Editing an antibody Fv against a clostridial Se/S carrier-like protein

The target is a putative Se/S carrier protein-like domain-containing protein from Clostridia, and the sequence used may be just one domain of it.

Target sequence: MEKYYLITFENSSGAMKTERYLKAQNFRLAVMPTPTYITKSCGISIRVEEEQGEKVKQLLERGETIYKNLYKKEENEMRKIL

Starting antibody Fv: VH: EVQLQESGTELVKPGASVKISCKASGYTYTNIAMHWVKQRPEQGLEWIGYINFKTGNTKYNEKFKVKATLTADQSSSTAYMQLNSLTSEDSAVYFCKRKQLGEYIEEYWGQGTTLTVSS VL: DIELTQSPSSLSASLGGKVTITCKASQDIDKSVGWYQHKPGKGPRLLIHYTSRLQPGIPSRFRGSGSGRDYSFSISNLEGGDIATYYCLQGNSDFTFGGGTKLEIK

Folding the sequences together gives this model.
Amino acid sequence: MEKYYLITFENSSGAMKTERYLKAQNFRLAVMPTPTYITKSCGISIRVEEEQGEKVKQLLERGETIYKNLYKKEENEMRKIL
Amino acid sequence: EVQLQESGTELVKPGASVKISCKASGYTYTNIAMHWVKQRPEQGLEWIGYINFKTGNTKYNEKFKVKATLTADQSSSTAYMQLNSLTSEDSAVYFCKRKQLGEYIEEYWGQGTTLTVSS
Amino acid sequence: DIELTQSPSSLSASLGGKVTITCKASQDIDKSVGWYQHKPGKGPRLLIHYTSRLQPGIPSRFRGSGSGRDYSFSISNLEGGDIATYYCLQGNSDFTFGGGTKLEIK
């Protein structure tokens, strides 16, 4: 199973803005459906590869862009870290 | 349009404390951070720290970790910076700033709060 | 902490000329550099972010470049309105401003 970070959003507008922001910073991103067990707001999420996860976490915490939560996917679990 | 309105100019004595406010208007996002910057004429600009309105988490420049305390009131969209044990080295202009994510990175700065510490 | 050494501390140049300002970081900052213009009585204004990306409304005569530890900022076709103090800012690890460059136009 792949390990990655997942950014969730309140709505699709926030998702699009954060995608644009991170692409401008040369992050490798994938837009994906949000797992149904973790959101009731926006069905769109952004996947970031594990090696870029700590940098994304830093950017989110200090208010560089919009997000609802940040999760880390490991083996068989998705853990909320923001 | 987003605006940041800081509290007014302060004249205080050494050893006192002061609390500077920064109120955001024209803006409703809840997961932003407010940053604070110190400006002295001969020393330029220094980053003090930020507070995240959503999480309540703070990060400080180590130089200011004891000097400054950052708080926020999300309901009033107001951030606060308390400066303690004031000395002449704290005389400066203090800016709040924040980012707004739009088509581009947008930065908004308060007008600056002048603090004069004098006996 | 990351230090930024900004050079020069002051410049004097002619209208229509070109100036270049540099910032050298104490470690690799992964292009996380912004350039600010600061005029008396006003808050700082972001001109360029992420090394070379111009903010909206900033003319292309302002340019930024660099990588690793070494970054440059230039202004071509200088105008009187460019009189200001300029700062670099790194955002790779916390935030650090360079010492500033005061630009005068004669």
């Amino acid at each position: 199973m792949e390990k990655y970070y997942l950014i969730t959003f309140e709505n699709s507008s926030g998702a699009m803005k954060t995608e644009r922001y991170l692409k401008a910073q040369n992050f490798r991103l994938a837009v994906m459906p949000t797992p149904t067990y973790i959101t009731k707001s926006c069905g769109i999420s952004i996947r970031v590869e594990e090696e870029q996860g700590e940098k994304v976490k830093q950017l989110l915490e200090r208010g560089e862009t919009i997000y609802k939560n940040l999760y880390k996917k490991e083996e068989n679990e998705m853990r909320k870290i923001l | 349009e987003v605006q940041l309105q800081e509290s007014g100019t302060e004249l205080v004595k050494p050893g006192a404390s002061v609390k500077i406010s920064c109120k955001a208007s024209g803006y409703t996002y809840t997961n932003i951070a407010m940053h604070w910057v110190k400006q002295r004429p001969e020393q330029g600009l220094e980053w003090i720290g930020y507070i995240n309105f959503k999480t309540g988490n703070t990060k400080y420049n180590e130089k200011f970790k004891v000097k400054a305390t950052l708080t926020a009131d999300q309901s009033s969209s107001t951030a606060y910076m308390q400066l303690n044990s004031l000395t002449s080295e704290d005389s400066a202009v203090y800016f709040c700033k924040r980012k707004q994510l739009g088509e581009y990175i947008e930065e908004y700065w308060g007008q600056g709060t002048t603090l004069t510490v004098s006996s | 902490d990351i230090e930024l050494t900004q050079s020069p501390s002051s410049l004097s140049a002619s209208l229509g000329g070109k100036v270049t300002i540099t910032c050298k970081a104490s470690q690799d900052i992964d292009k996380s550099v912004g350039w600010y213009q600061h005029k008396p009585g006003k808050g700082p204004r972001l001109l360029i972010h992420y090394t070379s990306r111009l903010q909206p409304g900033i003319p292309s005569r302002f340019r930024g470049s660099g990588s690793g530890r070494d970054y440059s900022f230039s202004i071509s076709n200088l105008e009187g309105g460019d009189i200001a103090t300029y700062y670099c800012l790194q955002g790779n690890s916390d935030f650090t401003f360079g010492g500033g460059t005061k630009l005068e136009i004669k």

The site took in a helical stretch from K17 to Q25 with the loop residues N26 and F27, another from K55 to R62, and the loop from G63 to Y67 leading into a strand at K68. Antibody residues carry H: or L: for the heavy or light chain, and target residues have no prefix. Numbering runs sequentially along each chain and follows no antibody scheme.

Every structure and binding outcome here was computed, and none was measured. Each variant was built on the working design, the best one up to that point, and compared with it.

1. The first variant changed N to I at position H:31 and N to K at position H:52. These asparagines had hydrogen-bonded to the backbone of Y67 and E61, respectively. The predicted effect was strongly negative, and the pair was dropped. No reliable bound structure emerged. Isoleucine cannot hydrogen-bond through its side chain and lysine may be too long to replace asparagine, but either edit could have been responsible.

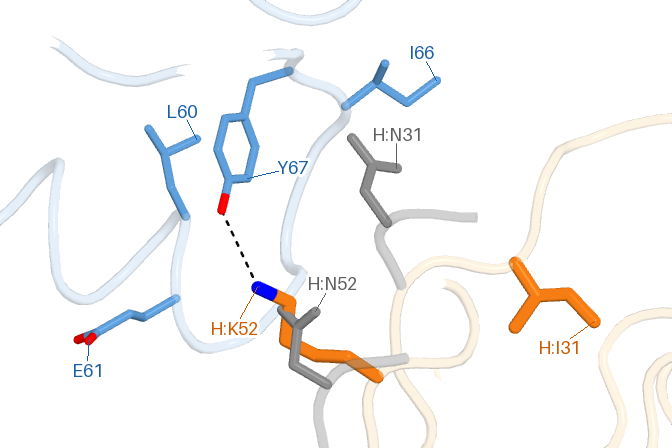
H:N31I and H:N52K near L60, E61, I66 and Y67, with old side chains in gray, new ones in orange and target residues in blue. The close-ups each come from a single predicted structure, whose polar contacts are dashed; the description keeps to bonds found in a majority of the models.

2. In CDR-H2, H:Y50 lay against E61 and R62, and the edit was Y to E at position H:50. This was expected to hurt badly and was not kept. The complex could not be modelled with confidence. Glutamate might seem a natural partner for R62, but it removed a broad ring and probably put negative charge near E61.

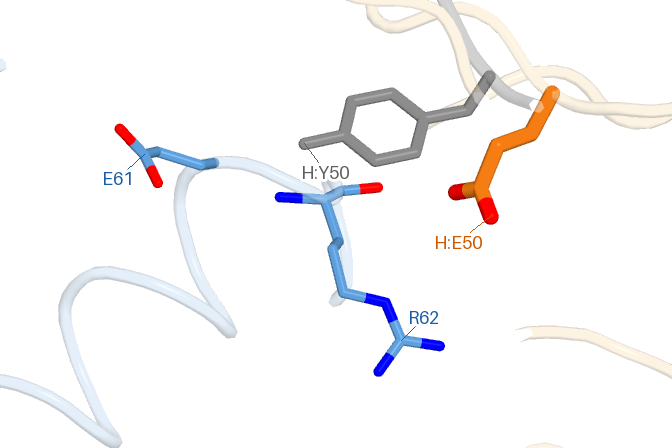
H:Y50E with target residues E61 and R62.

3. Y to F at position H:50 took only the hydroxyl from that same tyrosine. The predicted effect was negative, so tyrosine stayed. Phenylalanine still met R62 but no longer E61. H:A33 and H:H35 lost their contacts with R62, and H:N57 its hydrogen bond to E61, while new contacts formed at K17 and T65. The hydroxyl may have helped seat the heavy chain on this helix end.

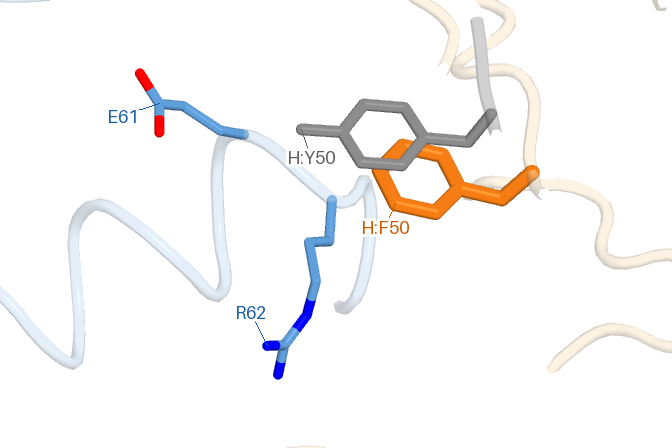
H:Y50F beside E61 and R62.

4. CDR-L3 received N to E at position L:92 and F to H at position L:95. The asparagine had hydrogen-bonded to K55, and the phenylalanine had rested on R62. Together the edits were expected to hurt severely, and both were discarded. With no trustworthy model of the complex, I could only suspect that a more polar ring suited R62 poorly, and the glutamate's share was unknown.

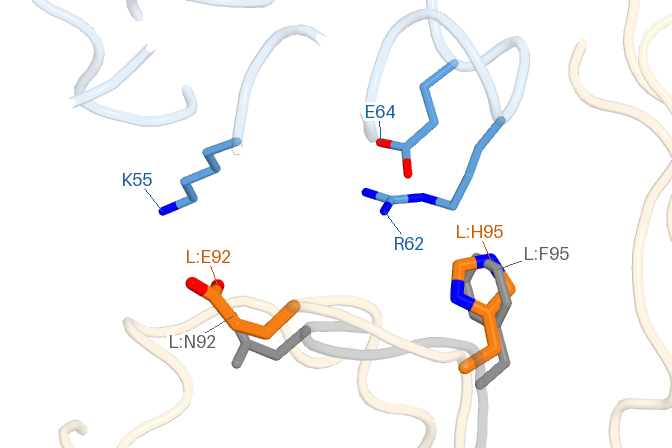
L:N92E and L:F95H with K55, R62 and E64.

5. The light chain had its own tyrosine 50, in CDR-L2, leaning on Q25. The predicted effect of Y to K at position L:50 was negative, and the working design stood. Lysine only grazed Q25. Across the interface, H:A33 and H:H35 let go of R62 as other heavy-chain contacts formed at K17, T65 and I66. A flexible chain probably offered Q25 less support than a flat ring.

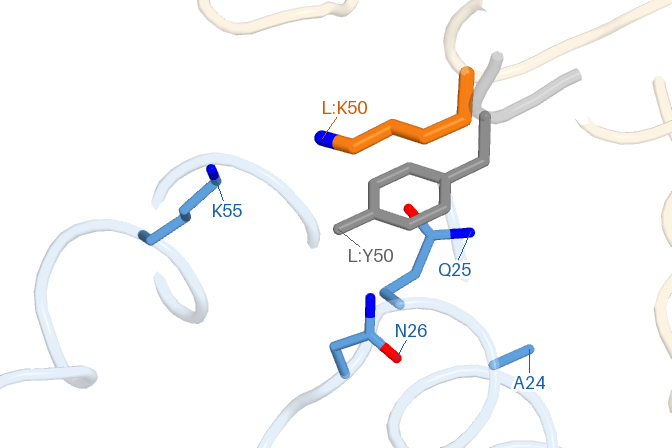
L:Y50K near A24, Q25, N26 and K55.

6. L:G91 hydrogen-bonded to R62 through its backbone, and this variant made G to P at position L:91. It was expected to hurt a great deal and was set aside. The bond to R62 survived, but L:N92 lost its bonds to K55, which now formed a salt bridge with L:D30. Proline's ring may have crowded or reshaped a loop that relied on glycine's small size and flexibility.

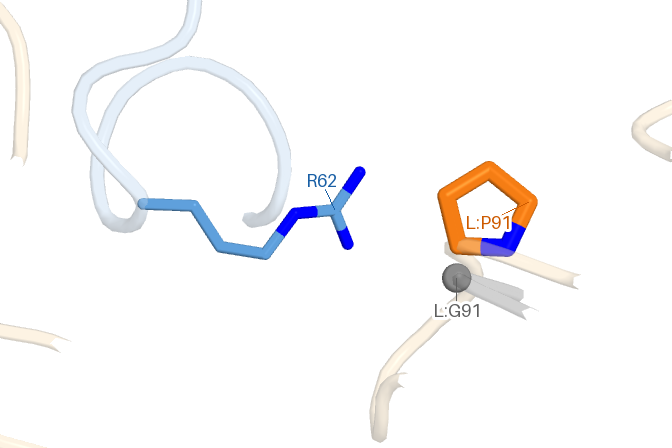
L:G91P next to R62.

7. This variant combined Y to W at position H:50 with F to S at position L:95. Both original rings had touched R62, and the tyrosine also reached E61. The predicted effect was large and negative, so neither edit was carried forward. The model gave no dependable binding arrangement. Tryptophan may have been too bulky, serine too small and polar, or both.

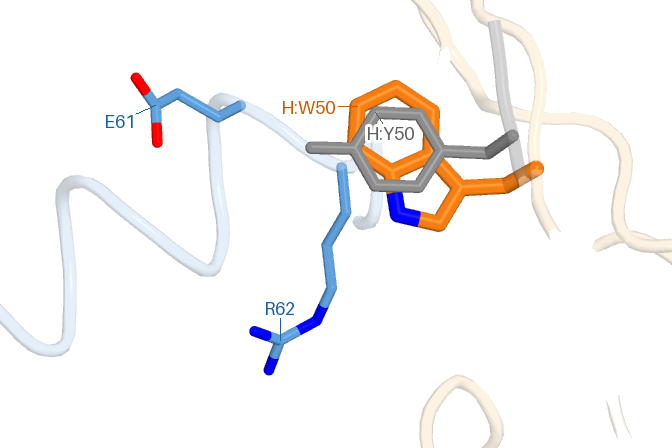
H:Y50W with E61 and R62.

8. Y to E at position L:50 put an acid in place of the ring on Q25. The edit was expected to hurt and was left behind. Glutamate did form a salt bridge with K55, but the Q25 packing disappeared, as did the contacts of H:A33 and H:H35 with R62 and the H:N57 bond to E61. Since both charges had fared poorly here, the missing ring seemed the likelier cause.

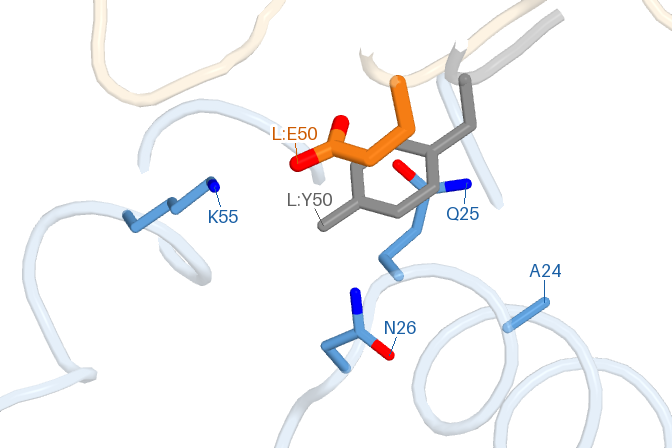
L:Y50E among A24, Q25, N26 and K55.

9. G to E at position L:91 came together with F to K at position L:95. The glycine backbone and the phenylalanine ring had both engaged R62. Their combined predicted effect was negative, and the working design was unchanged. L:E91 retained the backbone bond but sat close to the like-charged E64, while L:K95 formed a salt bridge with E64. Repulsion, crowding at L:91 or lost hydrophobic cover for R62 could have outweighed that bridge.

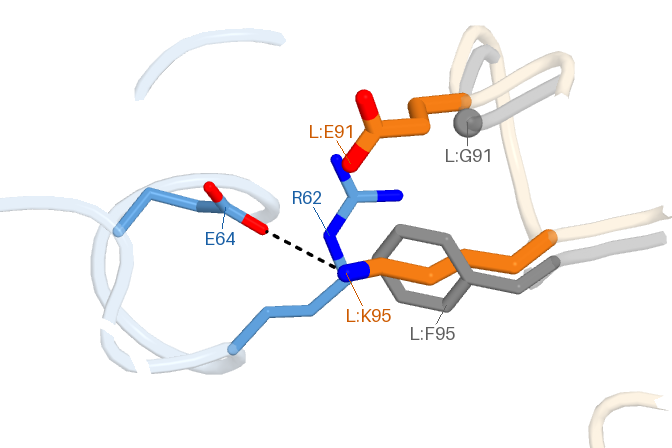
L:G91E and L:F95K with R62 and E64.

10. The edits were L to Q at position H:101 and F to L at position L:95. The CDR-H3 leucine had nestled among K17, Y21, T65 and I66, and the phenylalanine lay on R62. The predicted effect was about neutral, and the variant was not adopted. Glutamine kept K17 and I66, the new leucine only brushed R62, and the L:S93 backbone gained a hydrogen bond to R62. Both positions appeared to have some latitude, though opposing effects could have cancelled.

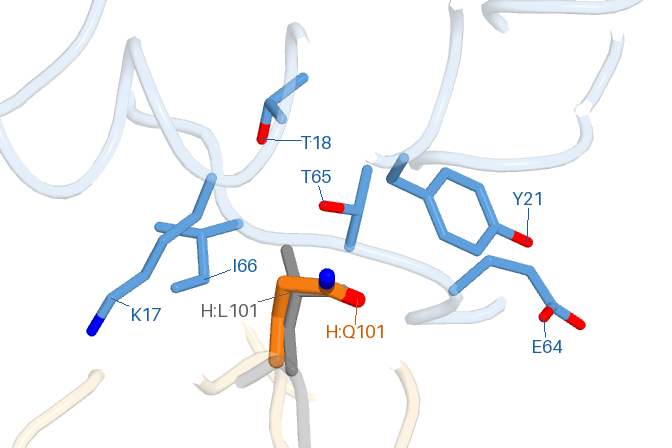
H:L101Q among K17, T18, Y21, E64, T65 and I66.

11. Y to R at position H:50 gave a positive charge to the position facing E61 and R62. This was expected to hurt greatly, and tyrosine was retained. Arginine packed against R62 and made no salt bridge with E61. H:A33 shifted from R62 to G63, and the hydrogen bonds from H:H35 and H:N57 were lost. Like charges may have added to the cost, but the wider pattern suggested a need for tyrosine's particular shape and hydroxyl.

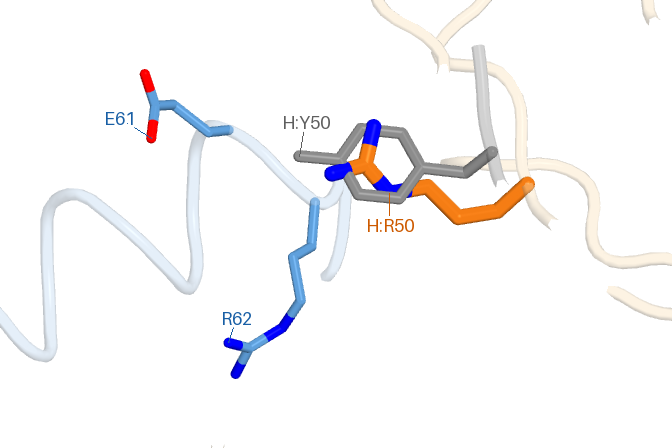
H:Y50R facing E61 and R62.

12. N to Q at position L:92 lengthened a residue that had hydrogen-bonded to K55 through both backbone and side chain. The predicted effect was positive, and this became the working design. Glutamine made only glancing contact with K55 and Q58, and H:L101 lost its contact with T65. The contacts did not explain the gain, although they suggested that asparagine's bonds to K55 were dispensable.

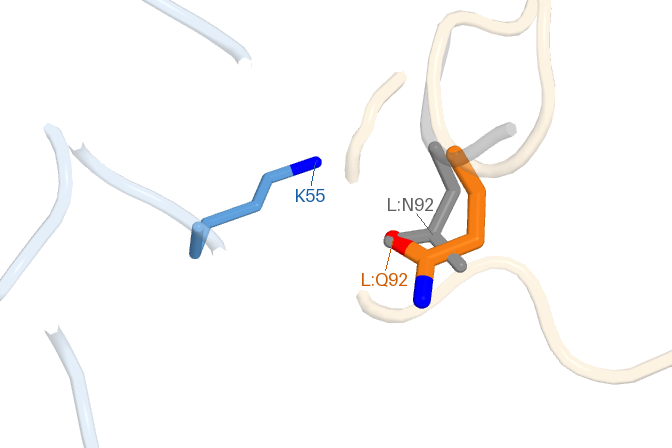
L:N92Q beside K55.

13. N to H at position H:52 was paired with R to S at position L:53. The asparagine had bonded to the E61 backbone, and the arginine had lain against A24 and bonded to its backbone. The pair was expected to make little difference and was not taken up. Histidine packed on E61, serine scarcely reached A24, and H:T55 and H:N57 lost their bonds to E61. New contacts, H:I32 with G63 and H:K99 with Y21, may have compensated.

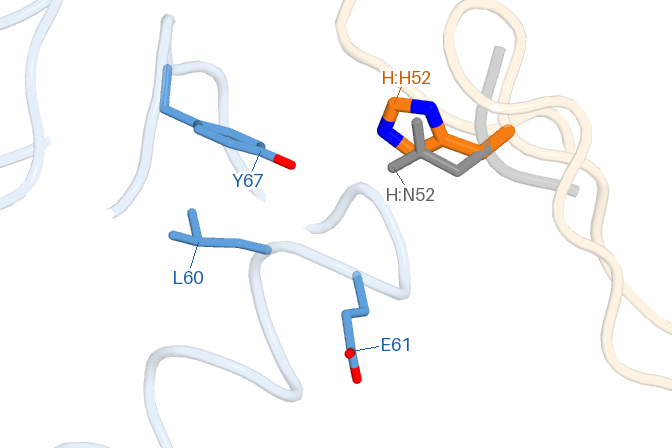
H:N52H near L60, E61 and Y67.

14. H:K54 hydrogen-bonded to the backbone of K68. For K to W at position H:54, the predicted effect was sharply negative, and lysine remained. Tryptophan lost that bond and hardly touched Y67 or K68. The backbone there probably favored a slender, flexible donor, and the large ring found little surface in exchange.

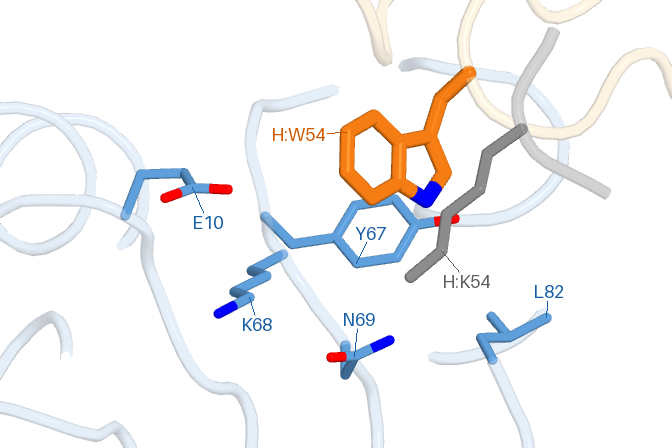
H:K54W with E10, Y67, K68, N69 and L82.

15. The light chain took S to W at position L:32 and F to I at position L:95. The CDR-L1 serine had only just reached K55, and the phenylalanine packed on R62. The variant was expected to help, and both edits entered the working design. Tryptophan spread across Q25, F27, K55 and L59, while isoleucine maintained the contact with R62. L:Y50 also reached N26, and the L:S93 backbone bonded to Q58. Covering the partly hydrophobic patch between the helices was a plausible source of the gain, but neither edit was tested alone.

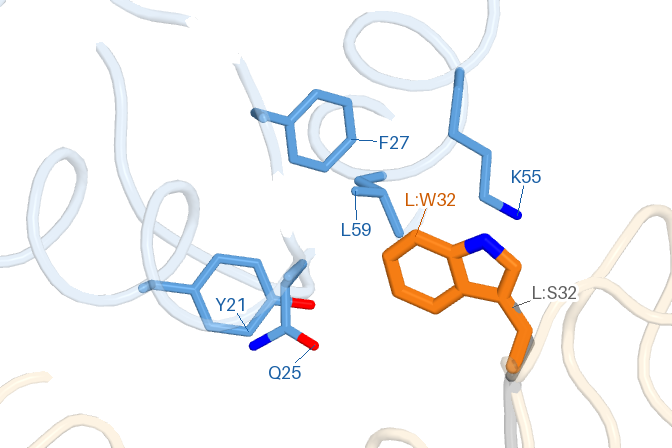
L:S32W among Y21, Q25, F27, K55 and L59.

16. By now the backbone of L:G91 was bonding to both K55 and R62. G to N at position L:91 was expected to hurt, so glycine was kept. Asparagine preserved those bonds, leaving no obvious explanation in the contacts. Taken with proline and glutamate, it suggested that this spot had little room for a side chain or needed glycine's backbone freedom.

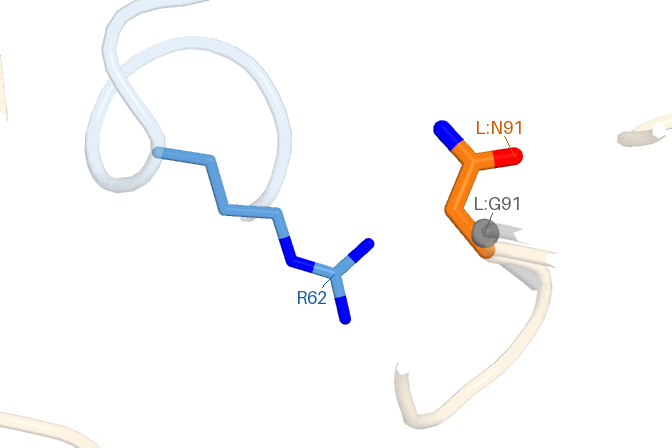
L:G91N next to R62.

17. In CDR-H3, K to Y at position H:99 replaced a lysine that packed against E64 and formed a salt bridge with it. The predicted effect was positive, and the edit joined the working design. Tyrosine lay across G63 and E64. H:N31 traded its bond to the Y67 backbone for bonds to the backbones of L60 and T65, and H:L101 regained Y21, while H:G102 lost a bond to K17 and H:I105 left T65. Glycine leaves the target's backbone exposed, so a flat ring may have fitted this loop better than a charge did.

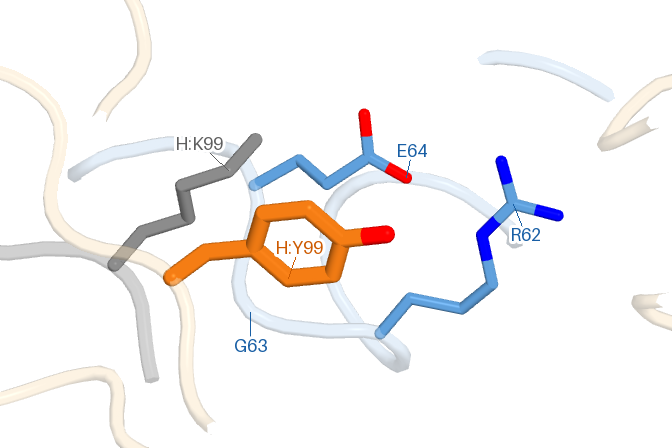
H:K99Y with R62, G63 and E64.

18. E to D at position H:103 was combined with Y to H at position L:50. The glutamate had formed a salt bridge with R20, and the tyrosine had packed on Q25 and bonded to its backbone. The predicted effect was essentially nil, and the working design stayed as it was. Aspartate kept the bridge, and histidine kept the packing without the hydrogen bond. Preserving an acid and a ring was probably enough.

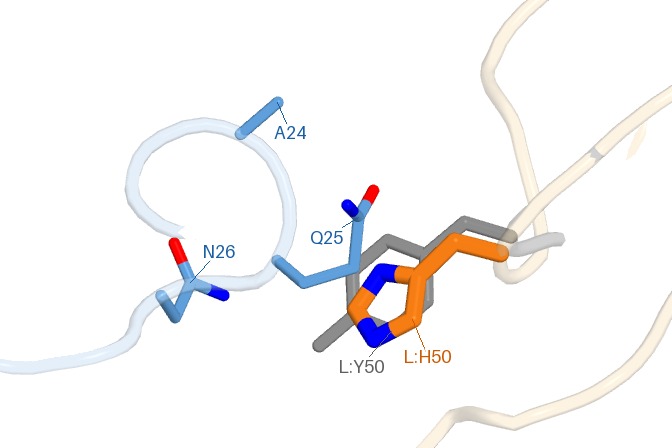
L:Y50H near A24, Q25 and N26.

The best design overall came from variant 17. It carried N to Q at position L:92, S to W at position L:32, F to I at position L:95 and K to Y at position H:99. Its interface was modelled with confidence, and it was predicted to bind far better than the starting antibody.

Final sequence: VH: EVQLQESGTELVKPGASVKISCKASGYTYTNIAMHWVKQRPEQGLEWIGYINFKTGNTKYNEKFKVKATLTADQSSSTAYMQLNSLTSEDSAVYFCKRYQLGEYIEEYWGQGTTLTVSS VL: DIELTQSPSSLSASLGGKVTITCKASQDIDKWVGWYQHKPGKGPRLLIHYTSRLQPGIPSRFRGSGSGRDYSFSISNLEGGDIATYYCLQGQSDITFGGGTKLEIK

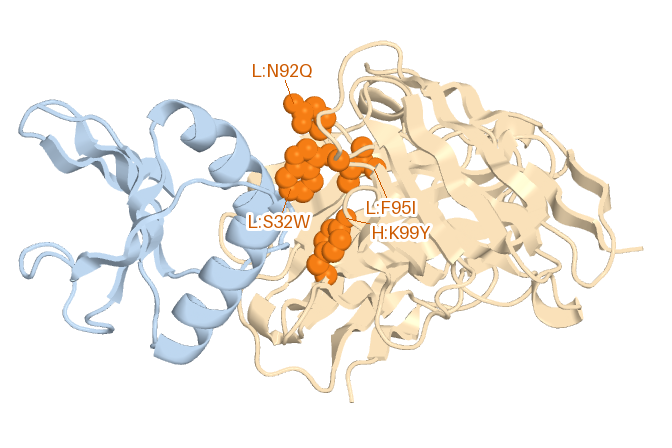
The whole final complex, with the target in pale blue, the antibody in pale orange and side chains that differ from the start as orange spheres.

For this target, the predictions favored a close fit around E61 and R62. That meant tyrosine at H:50, glycine at L:91 and a hydrophobic residue such as isoleucine at L:95, supported by H:A33 and H:H35. They also favored rings on the neighboring surfaces: tyrosine at H:99 over G63 and E64, tyrosine or perhaps histidine at L:50 against Q25, and tryptophan at L:32 over F27 and L59, though that last edit was assessed only alongside isoleucine at L:95.

Around this core, the best model used asparagine at H:31 and H:52 and lysine at H:54 to bond to the target's backbone, an acid at H:103 for R20, and leucine at H:101 among K17, Y21 and I66. Glutamine was preferred to asparagine at L:92, for unclear reasons.

The predictions argued against replacing H:Y50 or L:G91, putting a charge at L:50 or placing tryptophan at H:54. Polar residues at L:95 also looked unfavorable, although they were tried only in pairs. Although the site was rich in charges, new salt bridges did not rescue the variants that made them, and well-fitted packing generally fared better.